# Shaping a minibinder for HsaA

The target is HsaA, the oxygenase subunit of a flavin-dependent monooxygenase from Sphingobacterium spiritivorum.

Target sequence: MTYSSHNIMQITKDQKNILESQIHASIAQQQLTTAQLELAYQEKWFKIWIPQELGGLGLKLSEGVRFLRDLAYIDGSLAWTITLCSGANLFVGFIDREKGKSVFADAKVCFGGSGMCSGRAYKTEGGYLVSGVWKYATGSPHLTHFTANVPVFDGDAACVDEKGQASFITIFADHTDVELIRDWNTFGLESTASHSFKLDNVFYCRQSGLFFST

Starting binder: SSEFRRAAREAVSGLSGFPTTEDIEEIFEELEDYAEELEESGESLPEQVEKFLEVVYEVFFHFFH

The two are predicted to dock like this:
């Protein structure tokens, strides 16, 4: 098998040696090491699919997945974490354009969070007041923005759309608004650090550009 | 693609316990094939990645239920 014929992005021998040297430490501390994260930031591994004009690598889907497969051969938890975080960074396309440019000017920007729909987004003057707990936020210790799908409420009444299905918003919570519940203690995938996170009555105004509704 | 998602889910449903590095690598091999299918769909990259991650999340939840 010729690796170079299928991959436009390669893991160097020096990078492989660094990554392999960090596996045991990442398992022991149950999160990616500083060395793993710094290499990922330097090489833009969280920005595989982000356009080059936003500082990303701008790869096609399959080109990125092929690189992630090569990474998984070295460290499955690392590959898993980068897969979810790099995919979540594409949520920049759903936030206000100027806010997205500002957020992605940070070389360490890392979106992540939960795919589950949980908590409550209470309609209020100018926006929503959001509370809840979401499980399985892969990469949670290094995320800068937590994504969450939140059903909408008007008082105690759950809102529904025209088809009678639950109405919800998706928010991008700044990590400073998040309480991390360090409940990830598993045998296997330890370094994904897929902890739960909590929001307690955090306000999302319509002008912020940090939420959208479907 | 829903047949692929169904087949991927069935393949991991026989695994009990947490995945090994070899299991993760094999899962990514199947995900690569699905990614190529998504690219051929003509959908935008954000739509492709959204569908791709939906399958990744399904695989993830099988190991943590």
């Amino acid at each position: 098998m010729t690796y170079s014929s299928h991959n436009i992005m390669q893991i160097t021998k020096d990078q492989k040696n660094i990554l392999e040297s960090q596996i045991h430490a990442s398992i022991a501390q149950q999160q990616l090491t500083t060395a793993q994260l710094e290499l990922a930031y330097q090489e833009k591994w969280f920005k595989i699919w982000i356009p080059q004009e936003l500082g990303g690598l701008g790869l096609k889907l399959s080109e990125g997945v092929r690189f992630l497969r090569d990474l998984a051969y070295i460290d499955g938890s690392l590959a898993w974490t980068i897969t979810l975080c790099s995919g979540a960074n594409l949520f920049v396309g759903f936030i206000d354009r100027e806010k997205g440019k500002s957020v992605f000017a940070d070389a360490k920007v890392c979106f992540g969070g939960s795919g589950m729909c949980s908590g409550r987004a209470y309609k209020t003057e100018g926006g929503y007041l959001v509370s809840g707990v979401w499980k399985y936020a892969t990469g949670s210790p290094h995320l800068t923005h937590f994504t969450a799908n939140v059903p909408v409420f008007d008082g105690d009444a759950a809102c529904v759309d025209e088809k009678g299905q639950a109405s919800f918003i998706t928010i991008f919570a700044d990590h400073t608004d998040v309480e991390l519940i360090r409940d990830w203690n598993t045998f296997g995938l330890e370094s994904t650090a897929s902890h739960s996170f909590k929001l307690d009555n955090v306000f999302y105004c319509r002008q912020s550009g940090l939420f959208f509704s479907t | 693609s829903s047949e692929f998602r169904r087949a991927a889910r069935e393949a991991v449903s026989g695994l009990s316990g947490f995945p090994t590095t070899e299991d993760i690598e094999e899962i990514f091999e199947e995900l690569e094939d699905y990614a190529e299918e998504l690219e051929e769909s003509g959908e935008s990259l954000p739509e492709q990645v959204e569908k791709f991650l939906e399958v990744v999340y399904e695989v993830f939840f099988h190991f943590f239920h």

Every structure and effect described here is computed, and none rests on a binding measurement.

## The second helix and its neighbors

Where does the binder's Phe18His + Glu39Leu belong: stronger, weaker or unchanged binding?

Prediction: Weaker than the starting design, our first reference. In the binder's loop, Phe18 lies against the target's Thr186, Phe187 and Gly188; histidine keeps only Phe187, adding a hydrogen bond to its backbone. On the second helix, Glu39 hydrogen-bonds to the target's Ser62 and the backbone of Leu61 and Ser62, which leucine's side chain cannot do. Either swap could be responsible.

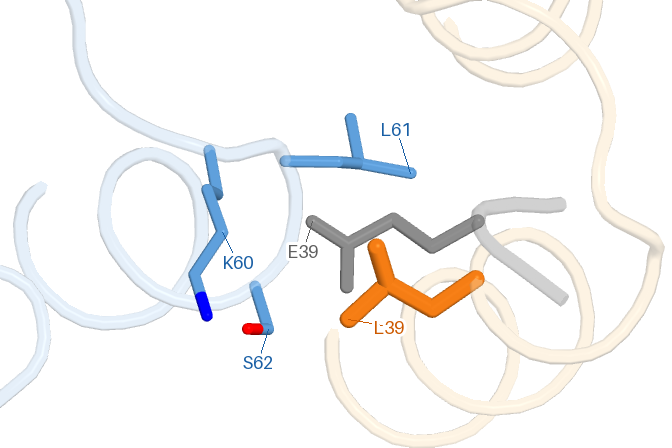
Glu39Leu beside the target's Lys60, Leu61 and Ser62, with the old side chain gray, the new one orange and target residues blue. These views use one predicted model apiece and draw its polar contacts as dashes; some don't hold up in repeat predictions, and the text doesn't count them.

Relative to the reference, would Leu38Phe raise or lower binding?

Prediction: Lower it, most likely. Both side chains at this second-helix position rest on the target's Leu61, so the ring gains no new partner. Meanwhile the binder's Tyr57 loses the target's Leu84, suggesting that the extra bulk disturbs the fit elsewhere.

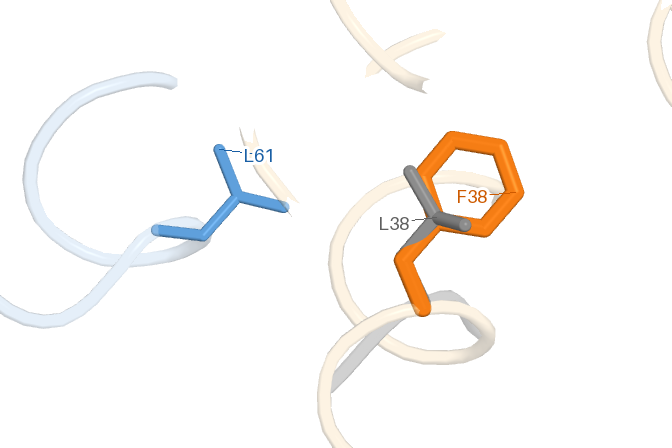
Leu38Phe next to the target's Leu61.

What's the binding verdict on Glu39Trp + Val59Ile?

Prediction: Unfavorable, with weaker binding. Tryptophan leans on the target's Lys60 but gives up the glutamate's hydrogen bonds, and the binder's Glu36 loses its salt bridge to the target's Arg66. On the third helix, position 59 touches the target's Trp80 either way, so the lost polar contacts are the likelier cause.

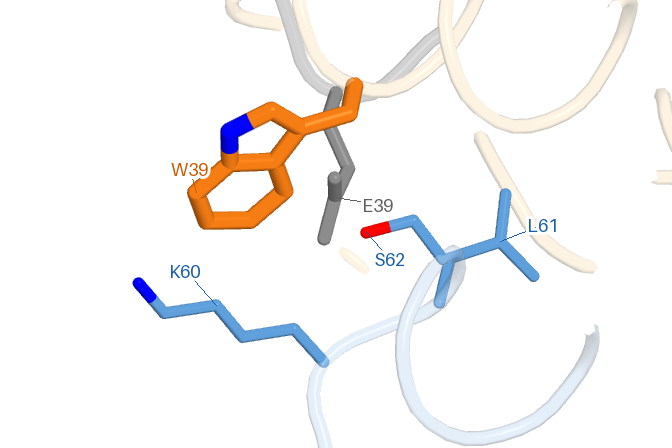
Glu39Trp near the target's Lys60, Leu61 and Ser62.

Does Pro19Ser + Ala35Ser + Glu39Arg raise binding?

Prediction: It doesn't; it lowers it sharply. This candidate has no reliable modelled placement, so its contacts are unknown. In the reference, the loop's Pro19 touches the target's Leu189, while Ala35 nestles against the target's Leu61, Ser62 and Val65. Arginine also reverses the charge at position 39, but the blame cannot be divided.

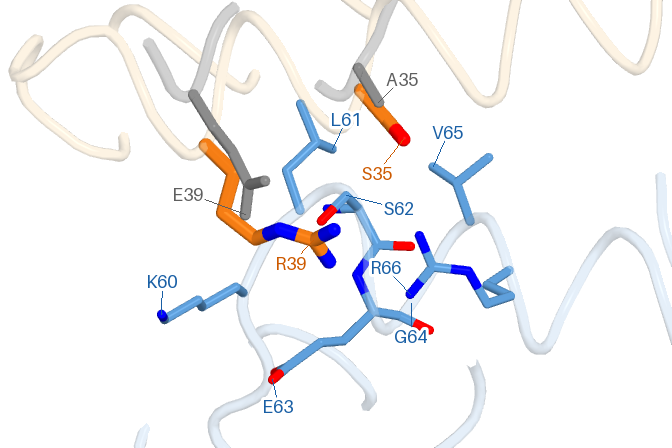
Glu39Arg and Ala35Ser laid onto the earlier design's pose, beside the target's Lys60 through Arg66.

Will the target be bound less tightly after Phe28Ala + Val49Met?

Prediction: Yes, less tightly. From the second helix, Phe28 reaches the target's Leu68, Arg69, Ala72, Ala79, Trp80 and Thr83; alanine reaches only Arg69. On the third helix, Met49 keeps valine's contacts with the target's Trp49 and Leu90 and adds Leu61. The space vacated at position 28 is the more plausible cost.

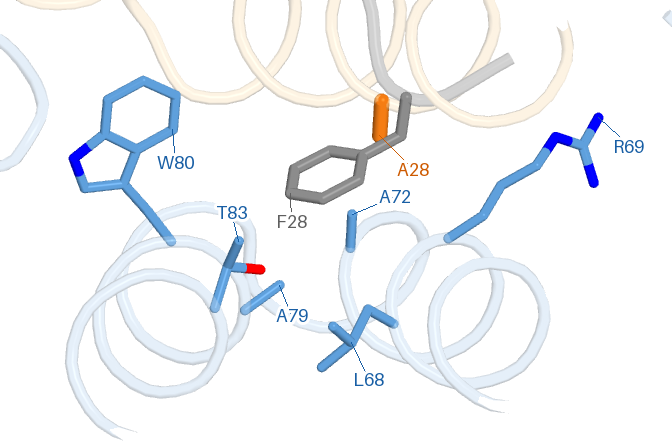
Phe28Ala among the target's Leu68, Arg69, Ala72, Ala79, Trp80 and Thr83.

Could Glu25Phe give the binder a tighter hold?

Prediction: Yes, a tighter hold. This second-helix glutamate packs only against the target's Tyr73, whereas phenylalanine also covers Arg69 and Ala72. An aromatic ring probably suits this surface of tyrosine, alanine and arginine's long stem. The swap wins even though the binder's Glu36 loses its salt bridge, and this candidate becomes the reference.

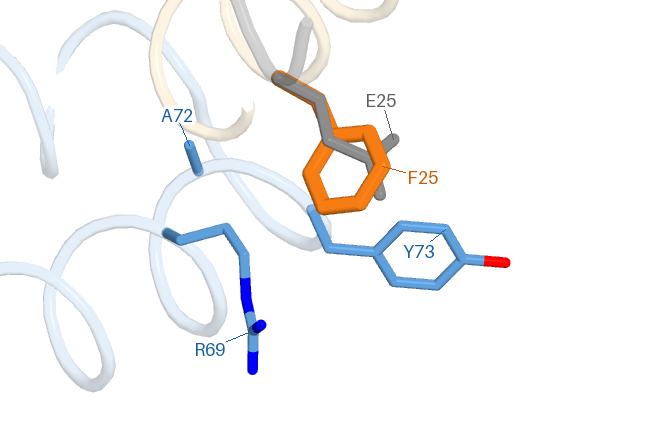
Glu25Phe against the target's Arg69, Ala72 and Tyr73.

## Across the helices and the loop

Is Glu32Tyr + Glu36Leu + Leu53His a stronger binder, a weaker one or no change?

Prediction: No real change. On the second helix, Tyr32 trades salt bridges with the target's Arg66 and Arg69 for a hydrogen bond to Arg66 and packing that extends to Ser62 and Val65. Position 36 hardly meets the target either way. On the third helix, His53 keeps leucine's contacts with the target's Leu84 and Gly87 and hydrogen-bonds to the Thr83 backbone. Gains and losses may cancel, and the reference stays.

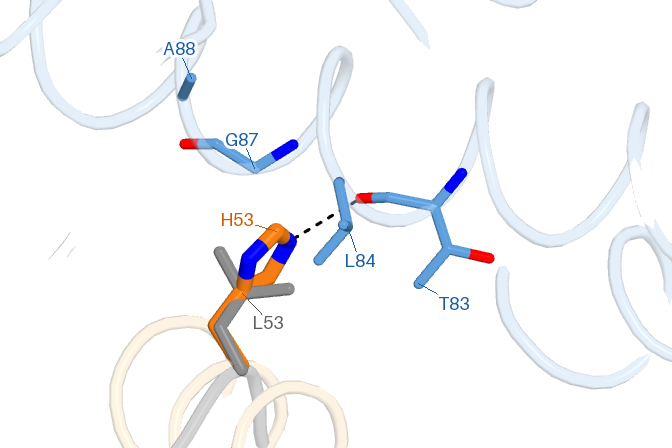
Leu53His beside the target's Thr83, Leu84, Gly87 and Ala88.

Would Phe18Leu + Leu31Ile + Phe60Val be expected to raise or lower binding?

Prediction: Lower it, most likely. Leu18 shifts from the target's Phe187 to Thr186 and Gly188, and position 31, on the second helix, loses its faint touch on the target's Val65. The clearest loss is on the third helix, where Phe60 spans the target's Trp80, Tyr136, Trp184 and Leu189 but valine keeps only Trp80.

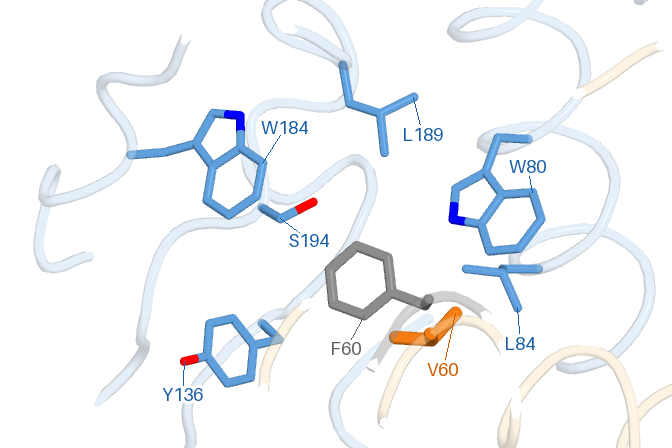
Phe60Val facing the target's Trp80, Tyr136, Trp184 and Leu189.

What's the verdict on Phe25Trp + Leu38Ala?

Prediction: Unfavorable; binding weakens. Tryptophan covers the same target residues as Phe25, while Ala38 scarcely reaches the target's Leu61. Since phenylalanine at 38 also fares worse, leucine may be about the size that spot wants, although tryptophan could share the blame here.

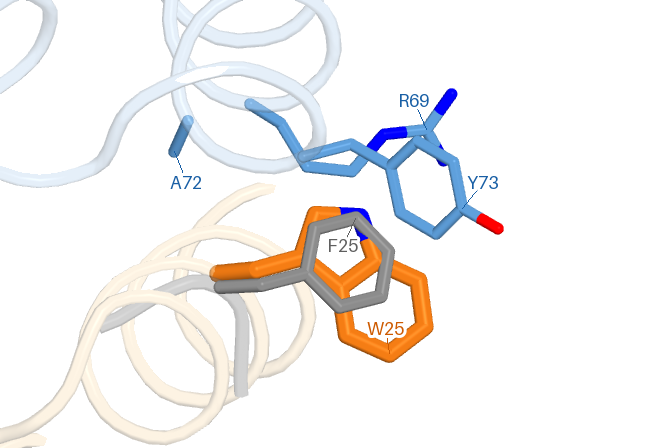
Phe25Trp against the target's Arg69, Ala72 and Tyr73.

Does Phe28Trp + Pro46Glu + Gln48Leu improve binding?

Prediction: It doesn't; binding falls. Despite its size, Trp28 loses the target's Ala79 and Trp80, and the binder's Phe25 and Glu29 no longer pack against the target's Arg69. On the third helix, Glu46 gains the target's Phe94 and Leu48 settles on Leu61. The larger ring may fit poorly, though it is not tested alone.

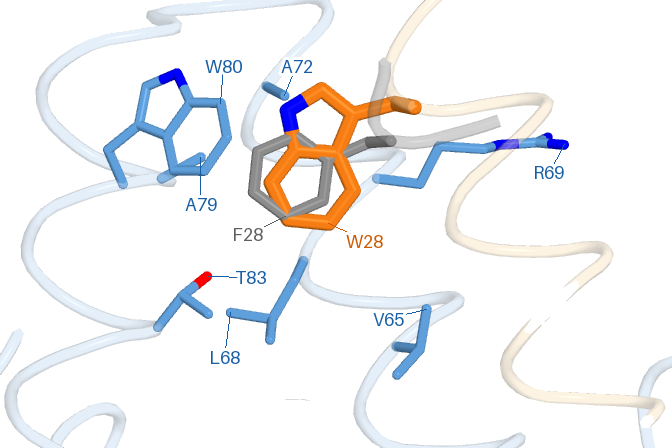
Phe28Trp near the target's Leu68, Arg69, Ala72, Ala79, Trp80 and Thr83.

Will the target be held less tightly after Ala35Arg?

Prediction: Yes, far less tightly. No dependable bound arrangement emerges. Alanine's methyl group sits against the target's Leu61 and Val65, a snug, nonpolar spot that probably cannot accept a long, charged side chain.

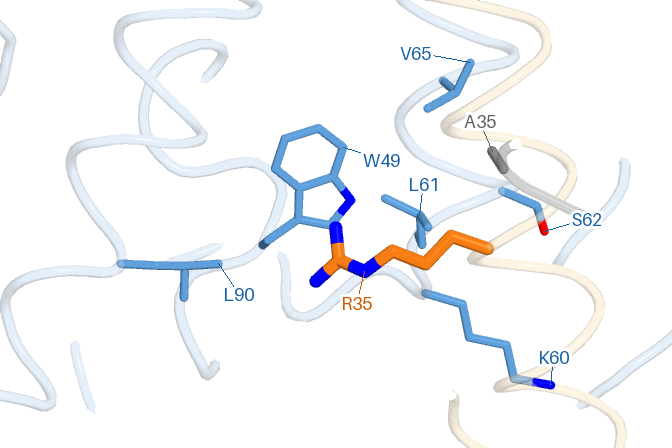
Ala35Arg laid onto the earlier design's pose, near the target's Leu61, Ser62 and Val65.

Could Phe25Tyr + Ala35Tyr + Val49Ile tighten the hold?

Prediction: No, the hold is far looser. Tyr25 and Ile49 keep their predecessors' partners, but Tyr35 loses the target's Leu61 and retains only Val65. Farther away, the binder's Phe60 loses the target's Trp184 and Leu189. Crowding at position 35 is a reasonable suspect, given the arginine result.

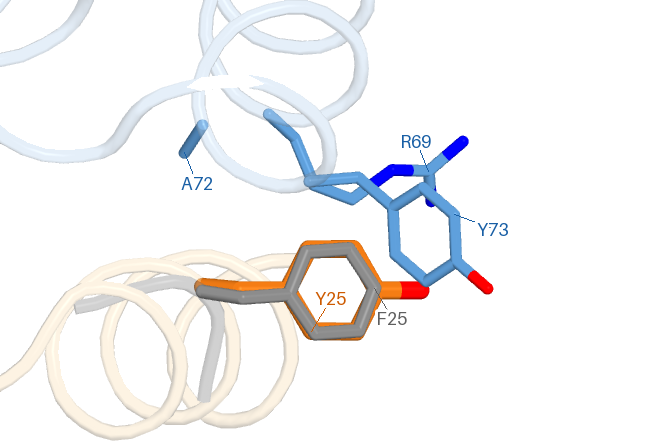
Phe25Tyr beside the target's Arg69, Ala72 and Tyr73.

## The third helix and its surroundings

Which bin does Phe60Val alone fall into: stronger, weaker or unchanged?

Prediction: Weaker binder. Valine again keeps only the target's Trp80. The binder's Phe61 also loses the target's Tyr136, and its Phe64 loses Thr186. With the swap isolated, we can infer that the ring both bridges this largely aromatic patch and helps seat its neighbors.

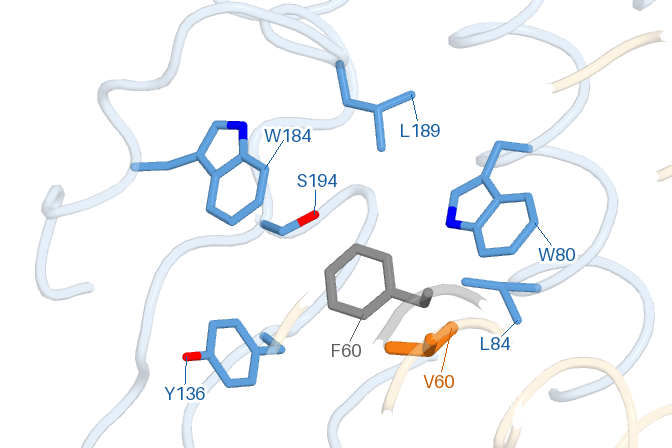
Phe60Val with the target's Trp80, Tyr136, Trp184 and Leu189.

Relative to the reference, would Glu29Tyr + Phe64Asn raise or lower binding?

Prediction: Lower it, and by a lot. On the second helix, Tyr29 keeps the target's Arg69 and adds a hydrogen bond to Tyr73. Near the binder's end, Phe64 lies on the target's Trp184, Thr186 and Leu189, whereas asparagine meets only Tyr136. The whole binder shifts, perhaps because it has lost a hydrophobic anchor.

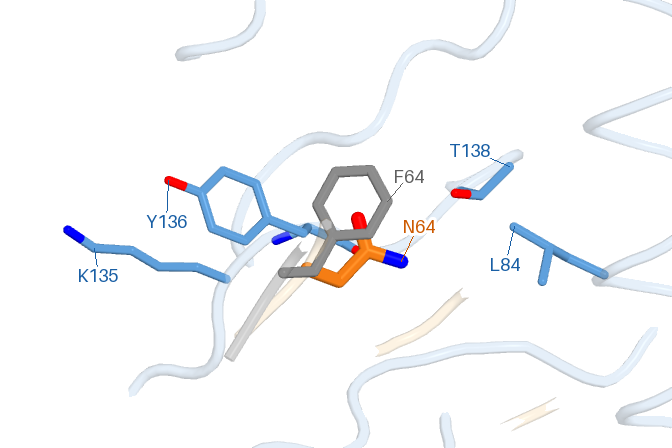
Phe64Asn, with the old binder laid onto the new pose, near the target's Leu84, Lys135, Tyr136 and Thr138.

What's the binding verdict on Gln48Tyr + Val56Ile?

Prediction: Strongly unfavorable, with much weaker binding. The candidate cannot be placed on the target with confidence. In the reference, Gln48 only grazes the target's Leu61, while Val56, midway along the third helix, fits against the target's Trp80, Thr83 and Leu84. Either enlargement might crowd the interface, but there are no new contacts to tell us.

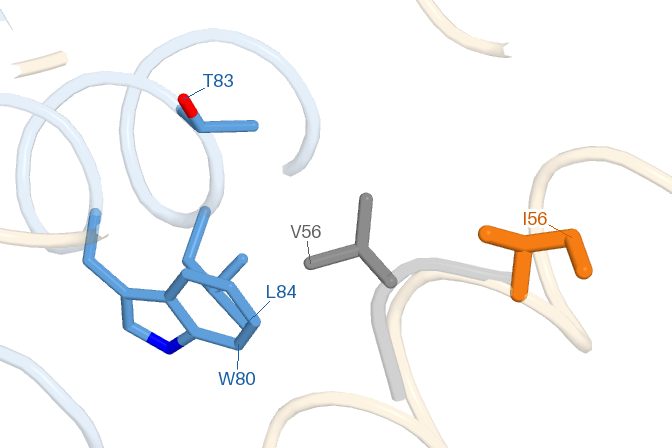
Val56Ile laid onto the earlier design's pose, by the target's Trp80, Thr83 and Leu84.

Does Glu36Asp + Val49Met raise binding?

Prediction: It does. Position 36 remains at the fringe, just brushing the target's Ser62. Met49 keeps the target's Trp49 and Leu90 and extends to Gly87 and Phe91, so its flexible, nonpolar chain plausibly fills space that valine leaves open. That would point to Phe28Ala as the problem in the earlier Met49 candidate, though methionine is never tested alone. Both swaps enter the reference.

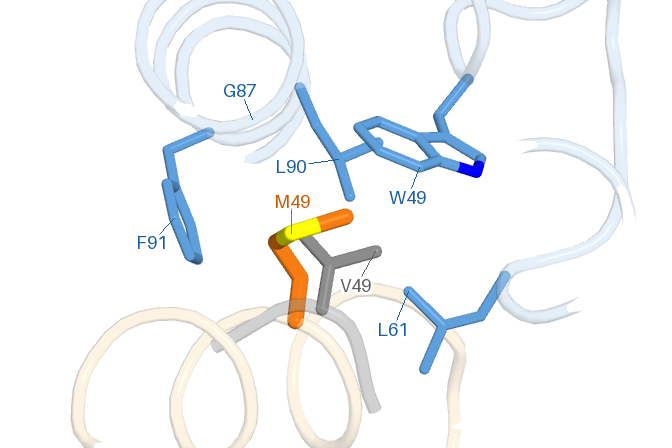
Val49Met among the target's Trp49, Leu61, Gly87, Leu90 and Phe91.

## Around the target's Trp80

Will the target be bound less tightly after Thr21Asn + Phe28Gln + Leu53Met?

Prediction: No, more tightly. Early in the second helix, Thr21 hardly reaches the target, whereas asparagine packs on its Gly76 and hydrogen-bonds to Ser77. Gln28 gives up the target's Ala79 and Trp80 but keeps Leu68, Arg69 and Ala72 and hydrogen-bonds to Thr83. Met53 touches the target's Leu84 as well as Gly87, and the binder's Phe18 spreads onto the target's Trp184, Thr186 and Gly188. The credit cannot be split, but position 28 apparently need not be aromatic. This candidate becomes the reference.

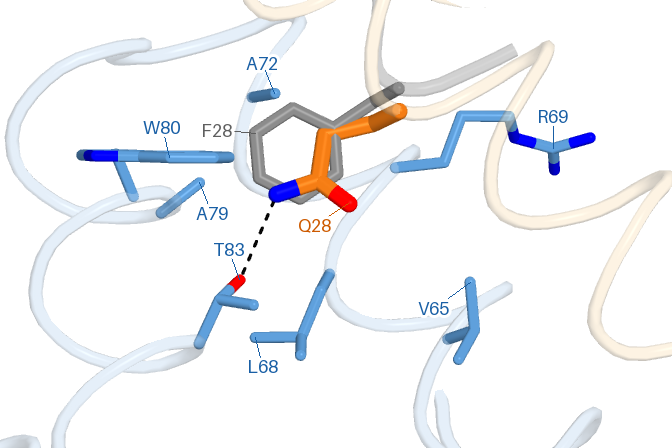
Phe28Gln near the target's Leu68, Arg69, Ala72, Trp80 and Thr83.

Could Phe18Pro + Asp36Glu + Phe60Met give a tighter hold?

Prediction: No, a looser hold. Proline only skims the target's Phe187 and Gly188, abandoning Phe18's broad coverage. Met60 keeps the target's Tyr136 but exchanges Trp80 for Leu84, and the binder's Asn21 moves its hydrogen bond from the target's Ser77 to the Gly76 backbone. Glu36 regains a salt bridge to the target's Arg66, seemingly too little to offset the lost rings.

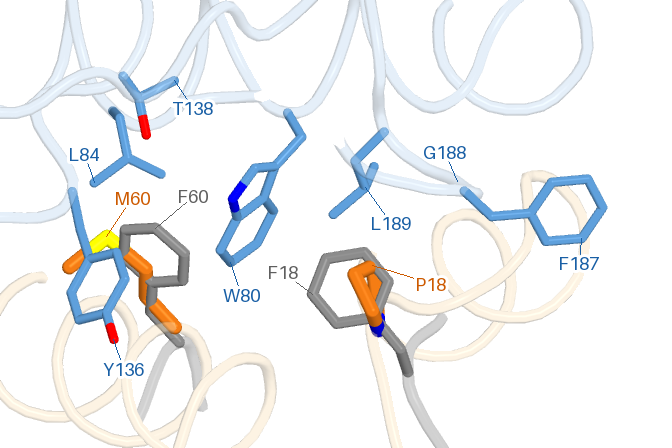
Phe18Pro and Phe60Met with the target's Trp80, Leu84, Tyr136, Phe187, Gly188 and Leu189.

## What the target wants

The best design carries Thr21Asn + Glu25Phe + Phe28Gln + Glu36Asp + Val49Met + Leu53Met. It is predicted to bind far better than the start, with a confidently modelled interface.

Final binder: SSEFRRAAREAVSGLSGFPTNEDIFEIQEELEDYADELEESGESLPEQMEKFMEVVYEVFFHFFH

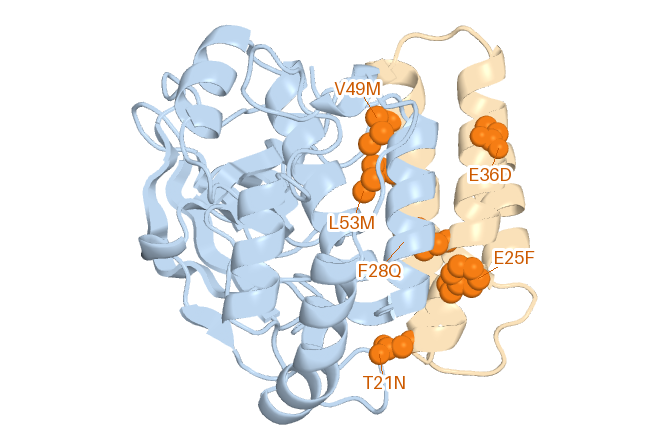
The whole final complex, with the target pale blue, the binder pale orange and side chains that differ from the start as orange spheres.

The predictions favor aromatic rings on the target's broad surfaces: the binder's Phe25 over Arg69, Ala72 and Tyr73, its Phe18 along the loop from Trp184 to Leu189, and its Phe60 and Phe64 around Trp80, Tyr136 and Trp184. Single swaps support positions 25 and 60 directly.

Around the target's Leu61, they favor the binder's small Ala35 and medium-sized Leu38. Along the third helix, they favor nonpolar chains, with Met49 against the target's Trp49 and Leu90, and Met53 and Val56 by its Leu84.

The favored polar residues have specific partners. The binder's Asn21, Gln28 and Glu39 hydrogen-bond to the target's Ser77, Thr83 and Ser62, respectively, although that evidence comes from combined swaps. The binder's Glu32 pairs with the target's Arg66 and Arg69, but may be replaceable.

The predictions disfavor bulk at binder positions 35 and 38 and shrinking Phe60. Less certainly, they disfavor replacing Phe18, Glu39 or Phe64, putting alanine or tryptophan at 28, and enlarging 48 and 56 together.